Interviewer: The binder covers a patch of strands and flanking loops on desulfoferrodoxin from Bacillota. The target sequence is: MKIYESANKKLLLALTTESVEGIQEIKANDTEAAVEKHIPEVTVENGKVHAIVGSTVHPMMEAHFIQWIALETDKGVQIRYLHPEMSPEATFVLSDGETPKAVYEFCNLHGVWKKEL

The starting design, a 70-residue minibinder, is: QRPDTITVINETRPLRSIEIAPDFALERIEVDDEALRLTLTLRVRDSGARVTAPVDLTAPGTVRISDLRR

Structure prediction before any mutation:
């Protein structure tokens, strides 16, 4: 999955295609910031994927927070939207035969970060 | 054989999803932020023909791009 942003940065697009013209990609794990606060910490157990951002818990304030966590699988994408003052975590349920591939998160200040599974 | 998907997000929530039938390859996206519109450029895999599809982002739900050869 690849994440793109519109020119005025008001819109984000999550695509399952390999590449696309006309829009700017936000590369995951490409921003200089605290890795321990941004790379998702992921546990896969009993048909569930639990993610928390990150091994050191990220701030969740109006000016600086994790806006969403997304799970990419072989069957699609699941997204959990977050608000300030929430814990920066999500739990996803896998259907039978669904294989998790990566977890993504979007920080409003520090961009897109991912953990490959 | 799975369709390609586009999930469009406005800051903190989804606006719309687009499913693209495997008959098409998505090549280009142009975004009009002010009008909340996408213009998709798609190639028909069987023929190589290119078509464009406008997508309105002001309505909710999933748009399915399946037959644009008319």
């Amino acid at each position: 999955m690849k994440i793109y942003e519109s020119a005025n940065k008001k819109l984000l697009l999550a695509l399952t295609t390999e590449s696309v013209e006309g829009i700017q990609e936000i590369k995951a794990n490409d921003t200089e910031a605290a890795v321990e606060k941004h790379i998702p910490e992921v546990t896969v157990e009993n048909g569930k994927v639990h993610a928390i951002v990150g091994s050191t818990v990220h701030p969740m304030m109006e000016a600086h927070f994790i806006q969403w966590i997304a799970l990419e699988t072989d069957k699609g994408v699941q997204i959990r939207y977050l608000h300030p003052e929430m814990s920066p975590e999500a739990t996803f349920v896998l259907s039978d035969g669904e294989t998790p591939k990566a977890v993504y998160e979007f920080c409003n200040l520090h961009g897109v970060w991912k953990k490959e599974l | 054989q799975r369709p390609d998907t586009i999930t469009v997000i406005n800051e903190t929530r989804p606006l719309r999803s687009i499913e693209i039938a495997p008959d098409f390859a998505l090549e280009r996206i142009e975004v009009d932020d002010e009008a909340l519109r996408l213009t998709l450029t798609l190639r028909v895999r069987d023929s190589g023909a290119r078509v464009t599809a406008p997508v309105d982002l002001t309505a909710p739900g999933t748009v399915r791009i399946s037959d644009l050869r008319r």

How do they meet?

Designer: The binder's first strand pairs with the backbone of target L12, A14 and T16, and its third with target E21. Its nonpolar side chains cover target L11, L13 and L15. Every structure and binding effect here is computed rather than measured. Each mutation is made in the template, meaning the best binder so far.

Interviewer: Binder V31 rests against target S6. Is binding gained or reduced with V31->A?

Designer: Neither; predicted binding is about unchanged. Alanine only grazes target S6, L11 and I23, so valine's bulk seems dispensable.

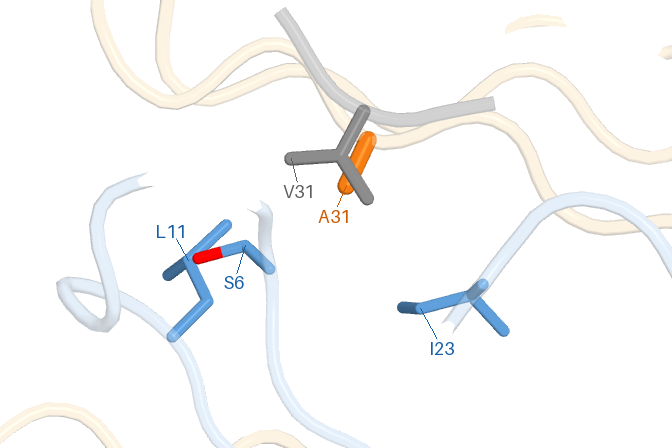
V31->A, with the old side chain gray, the new one orange, and target S6, L11 and I23 blue. Each close-up shows one of several predicted models, with close polar atoms joined by dashes; the discussion ignores those that don't recur across predictions.

Interviewer: Binder T5 pairs with target T16, and binder D33 hydrogen-bonds to target S6 and N8. What does T5->R + D33->E do to the strength of the complex?

Designer: Nothing notable is predicted. Arginine keeps the backbone pairing, while the longer glutamate reaches the backbone of target A7 and K10 without evident benefit.

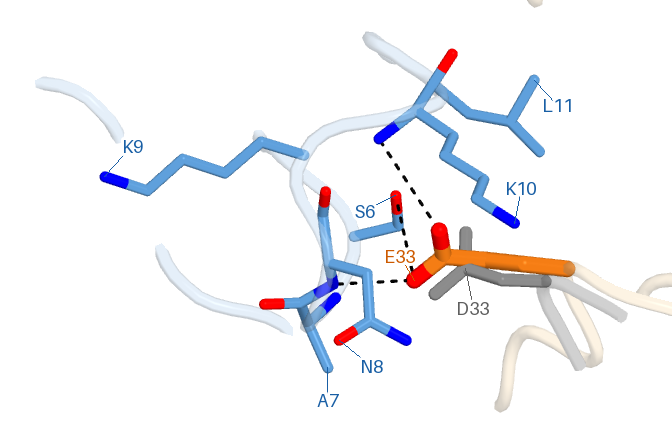
D33->E beside the target loop from S6 to L11.

Interviewer: Binder I6 lies against target L13 and L15, with D33 again at that loop. Following I6->V + D33->E, how does the mutant compare with the template?

Designer: It is predicted to bind comparably. Valine keeps both leucine contacts, which may explain the tolerance, and glutamate again reaches target K10.

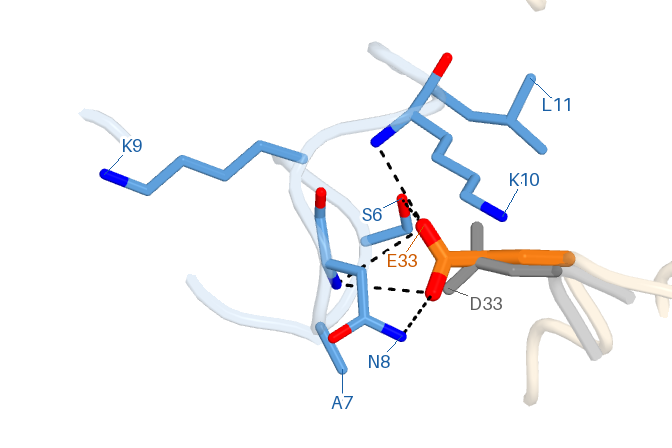
D33->E with target residues S6 through L11.

Interviewer: Binder N10 brushes target K10 and L11. Is binding gained or reduced with N10->V?

Designer: Neither, by prediction. Valine settles against target L11, but that small nonpolar contact apparently adds little.

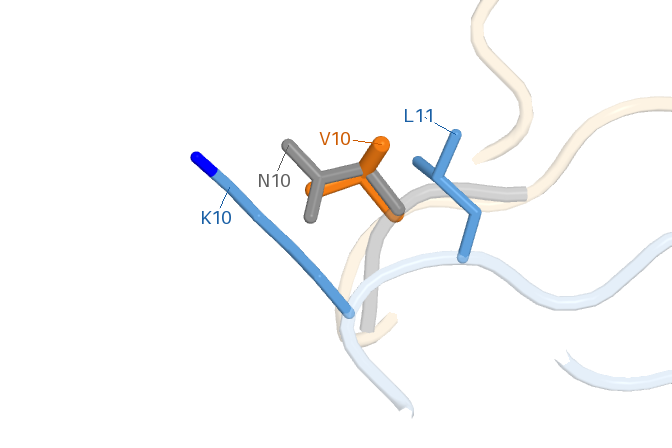
N10->V beside target K10 and L11.

Interviewer: Binder N10 and D33 both border that same target loop. What does N10->S + D33->E do to the complex?

Designer: Its computed strength hardly moves. Serine makes only glancing contacts, and glutamate bonds to the backbone of target N8, K9 and K10. Such bonds may simply replace ones to water.

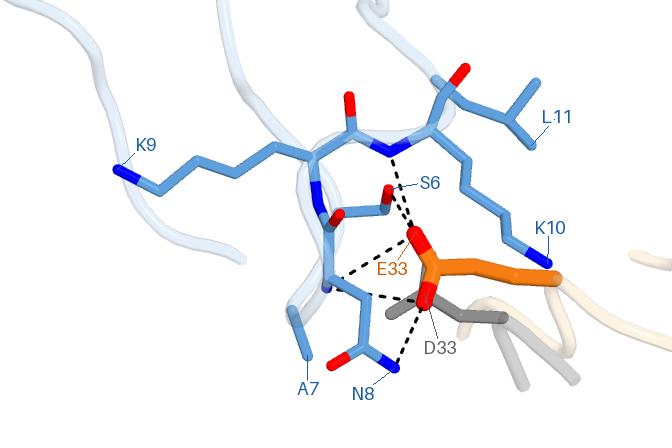
D33->E alongside target S6 through L11.

Interviewer: Binder I6 and I29 both cover target L13 and L15, and I29 also meets target V20. How does binding compare following I6->F + I29->H?

Designer: It is predicted to be far worse, and the binder cannot be placed reliably. Phenylalanine may crowd the patch, or polar histidine may suit it poorly; their effects can't be separated.

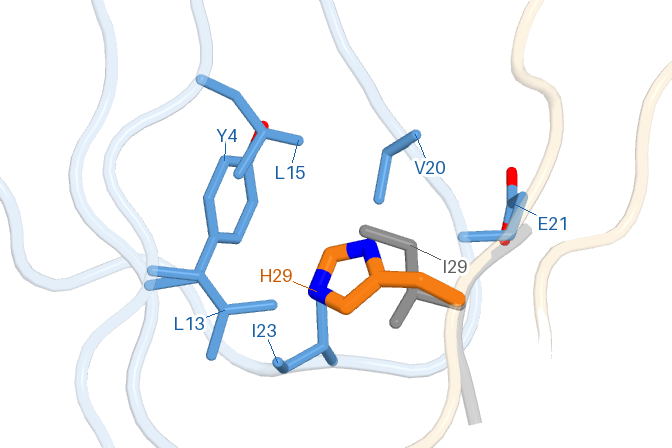
I29->H laid onto the template's pose, with target Y4, L13, L15, V20, E21 and I23.

Interviewer: The backbone of binder E11 bonds to target Q67. Is binding gained or reduced with E11->D?

Designer: Neither, in the model. Aspartate merely skims target K10 and Q67, suggesting that the lost bond matters little.

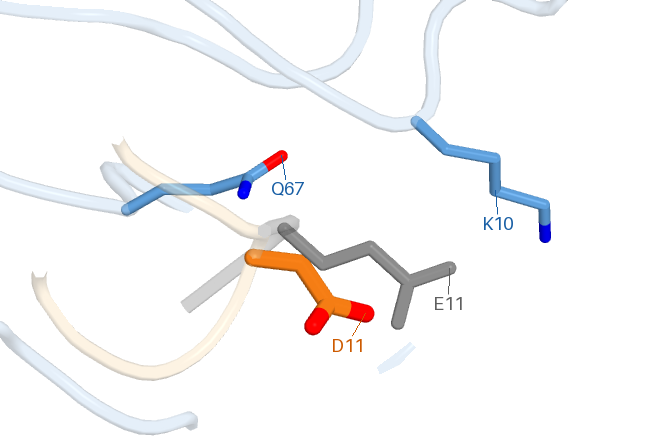
E11->D near target K10 and Q67.

Interviewer: Binder T7 pairs with target A14, and binder R28 leans on target E21 and G22. What does T7->W + R28->K do to the complex's strength?

Designer: Nothing notable, as computed. Lysine keeps arginine's contacts, and tryptophan spreads over target A14, T16, V77 and I79. The contacts don't explain why that coverage brings no gain.

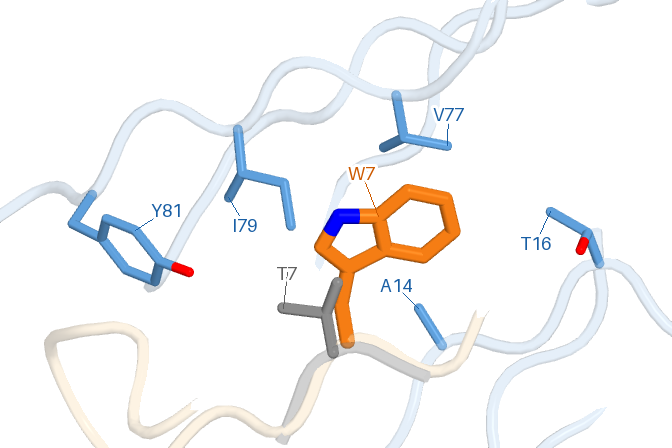
T7->W with target A14, T16, V77, I79 and Y81.

Interviewer: Staying with binder R28, beside target E21 and G22, how does R28->P compare with the template?

Designer: It is predicted to bind worse, with no dependable placement. Proline lacks an amide hydrogen and restricts the backbone, so it may distort the third strand here.

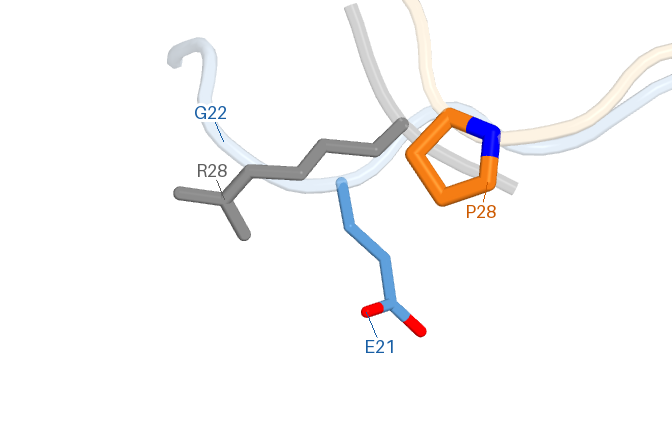
R28->P beside target E21 and G22.

Interviewer: Binder I9 touches target L12 and W68, while binder D33 bonds to target S6 and N8. Is binding gained or reduced with I9->W + D33->E?

Designer: Gained, by prediction, and this mutant becomes the template. Tryptophan keeps isoleucine's contacts and extends to target A14, I79 and Y81; glutamate rests along target S6, N8 and K10. Since D33->E brings no gain in earlier pairings, the broad ring on this hydrophobic surface is the likelier cause, though it isn't tested alone.

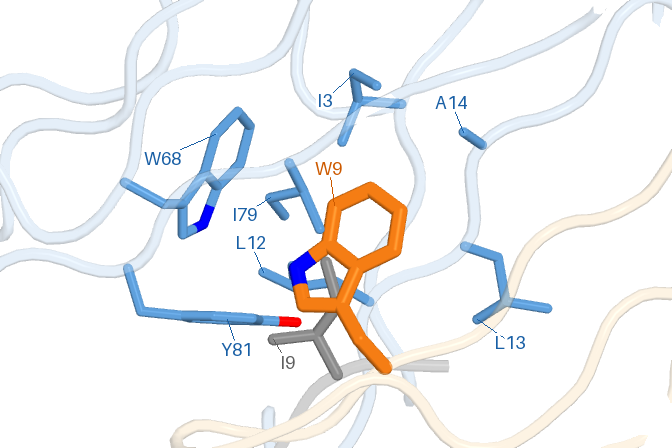
I9->W among target I3, L12, L13, A14, W68, I79 and Y81.

Interviewer: Binder L26 contacts target V20, and binder E27 pairs with target E21. What does L26->M + E27->P do to the complex?

Designer: Its predicted strength stays similar. Methionine only brushes target L15, T17 and V20. Proline keeps the backbone bond, presumably through its carbonyl, which may be why it is tolerated here.

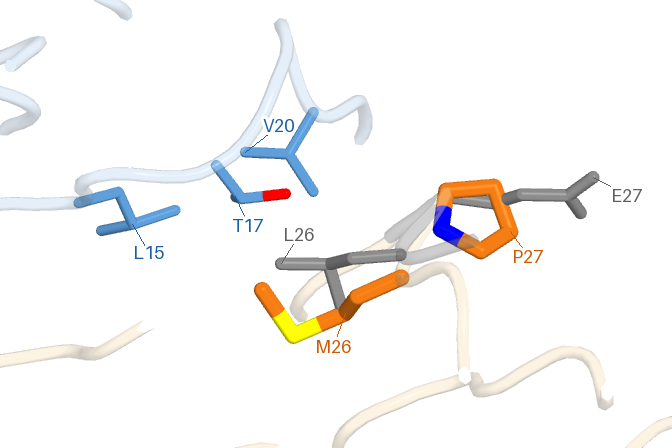
L26->M + E27->P with target L15, T17 and V20.

Interviewer: Binder L36 sits against target L11, which binder L57 scarcely reaches. Following L36->R + L57->Y, how does binding compare?

Designer: It is computed to be worse. Tyrosine meets target L11, but arginine finds no lasting contact, and binder E33 and E34 lose packing and a salt bridge with target K10. Added positive charge near that lysine might contribute, but either mutation could be responsible.

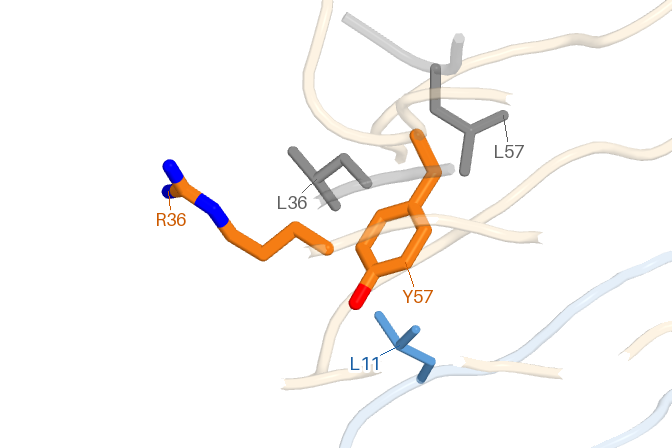
L36->R + L57->Y around target L11.

Interviewer: Binder D4 touches target T17, and binder V8 touches target L13. Is binding gained or reduced with D4->S + V8->Y?

Designer: Reduced, in the prediction. Serine bonds to target T16, while tyrosine lies against target K10 and L12 instead of L13. Binder T5 loses its backbone pairing and binder E34 its salt bridge. Perhaps the ring is too large and displaces the strand.

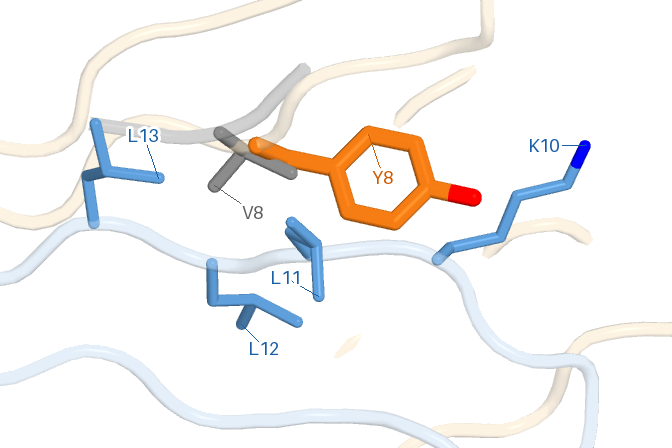
V8->Y with target K10, L11, L12 and L13.

Interviewer: Binder E11 now grazes target K10 and Y81, and binder L38 meets target L13. What does E11->V + L38->W do to the complex?

Designer: It is predicted to weaken it greatly. Valine makes little contact. Tryptophan touches target L13, but binder V8 and I29 both lose that leucine. Crowding by the ring is plausible, though neither mutation is isolated.

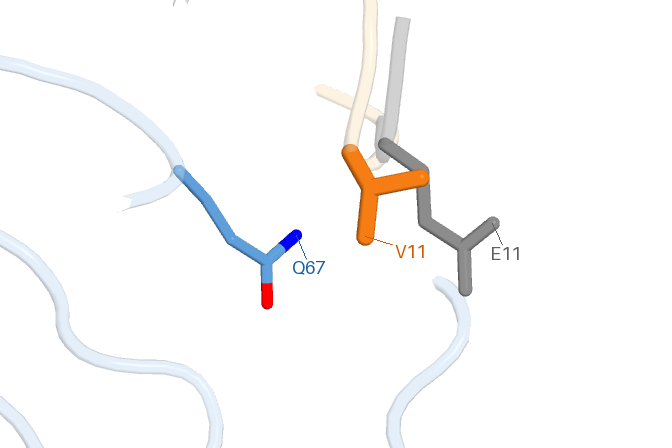
E11->V near target Q67.

Interviewer: Binder Q1 has no persistent target contact. How does Q1->G compare with the template?

Designer: It is expected to bind comparably. Glycine finds no stable partner either, as might suit a loose chain end.

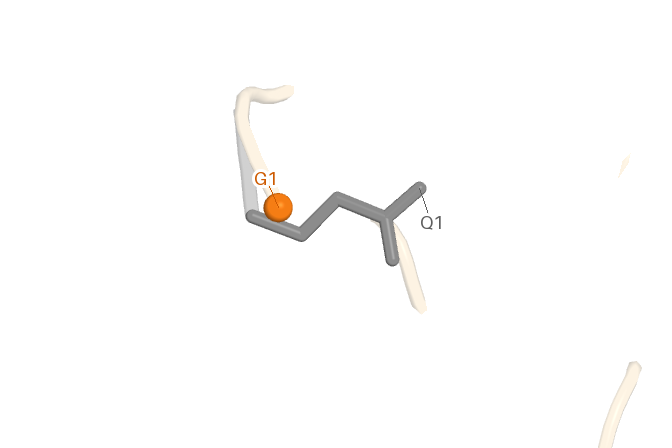
Q1->G, with no target residue close enough to draw.

Interviewer: Binder E11 skims target K10 and Y81, and binder L36 covers target L11. Is binding gained or reduced with E11->D + L36->V?

Designer: Neither, as modelled. Aspartate stays peripheral and valine loses steady contact with the target, so binder L36's contact appears dispensable.

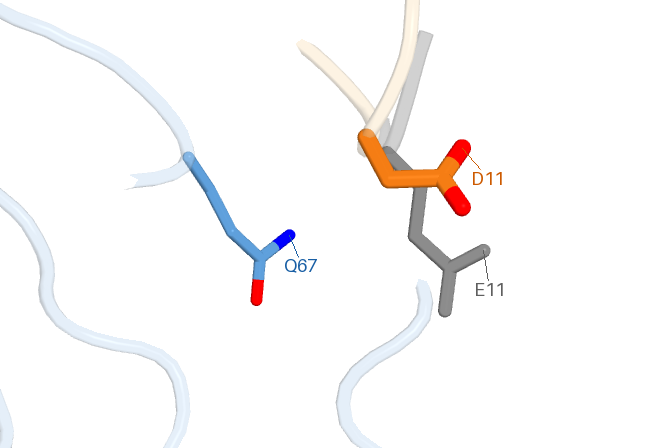
E11->D near target Q67.

Interviewer: Binder D4 meets target T17, and binder I29 nestles among target L13, L15, V20 and I23. What does D4->S + I29->L do to the complex's strength?

Designer: Nothing notable is predicted. Serine still touches target T17, and leucine keeps all those neighbours except V20. With serine tolerated here, V8->Y looks the likelier cause of the earlier loss.

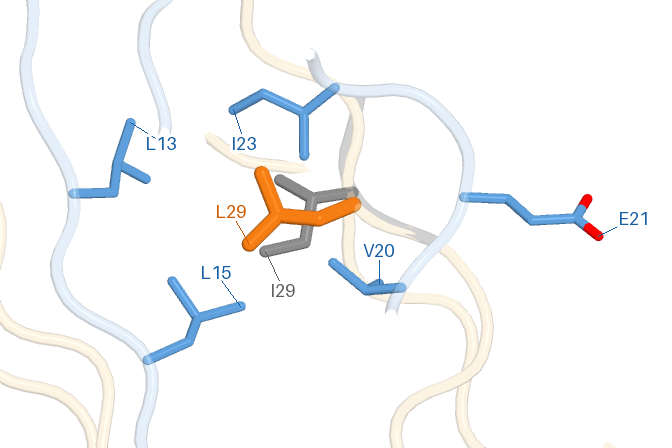
I29->L among target L13, L15, V20, E21 and I23.

Interviewer: Binder R13, in a loop, just brushes target Y81. Following R13->M, how does the mutant compare?

Designer: It is predicted to bind better and becomes the template. Methionine lies against target L11, probably a good match for its flexible, nonpolar chain. The surrounding loop may help too: binder N10 now meets target L11 and bonds to target K10's backbone, while binder E11's backbone bonds to target Y81.

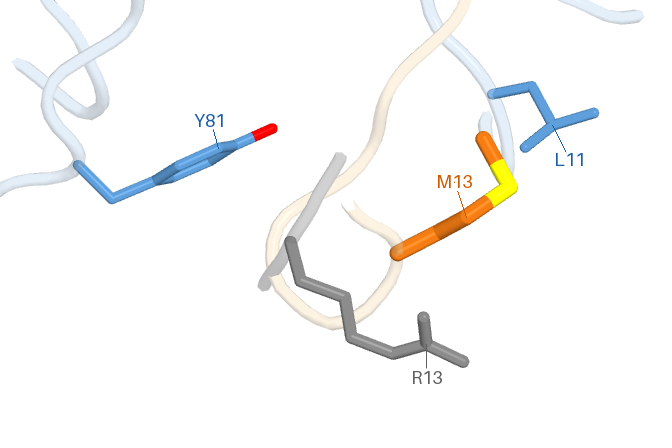
R13->M with target L11 and Y81.

Interviewer: Binder Q1 still lacks a steady partner, and binder I29 still touches target L13, L15, V20 and I23. Is binding gained or reduced with Q1->G + I29->L?

Designer: Gained, by prediction, so both carry forward. Glycine stays free, and leucine covers target L13, L15 and I23. Binder D4 gains a bond to target T16, binder D4 and L26 meet target T17, and binder R2 no longer sits near the like charge of target K101. Neither mutation helps in its earlier setting, so the gain may come from these indirect shifts.

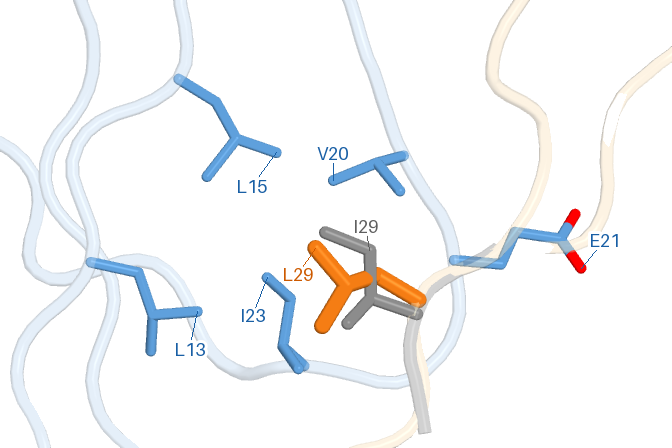
I29->L with target L13, L15, V20, E21 and I23.

Interviewer: Which design is best overall?

Designer: The one carrying Q1->G + I9->W + R13->M + I29->L + D33->E. It is predicted to bind far better than the start, with a confidently modelled interface. Its sequence is: GRPDTITVWNETMPLRSIEIAPDFALERLEVDEEALRLTLTLRVRDSGARVTAPVDLTAPGTVRISDLRR

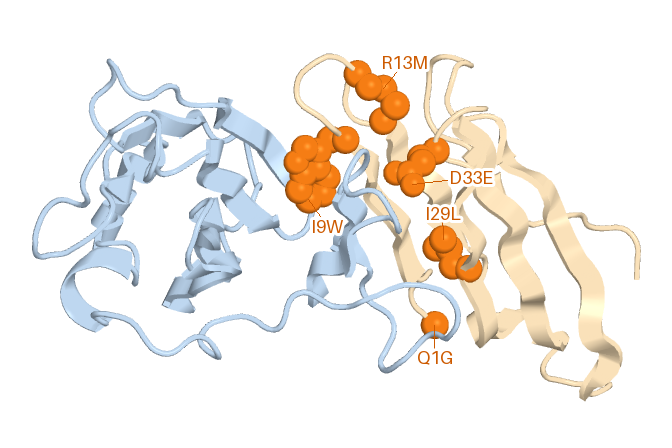
The final complex, with the target pale blue, the binder pale orange and the side chains that differ from the start as orange spheres.

Interviewer: What does this target want from a binder?

Designer: The predictions favor backbone pairing from binder positions 5, 7 and 9 to target T16, A14 and L12, and from positions 27 and 29 to target E21. On that frame, they favor methionine at binder 13 against target L11 and, probably, a large aromatic at binder 9 across target W68, I79 and Y81. Binder positions 6, 8 and 29 appear to suit modest aliphatic side chains over target L13 and L15. Either acidic residue serves at binder 33, beside the salt bridge from binder E34 to target K10.

They disfavor proline at binder 28. They also caution against rings at binder 6, 8, 29 and 38 and arginine at 36, although that evidence comes only from paired mutations.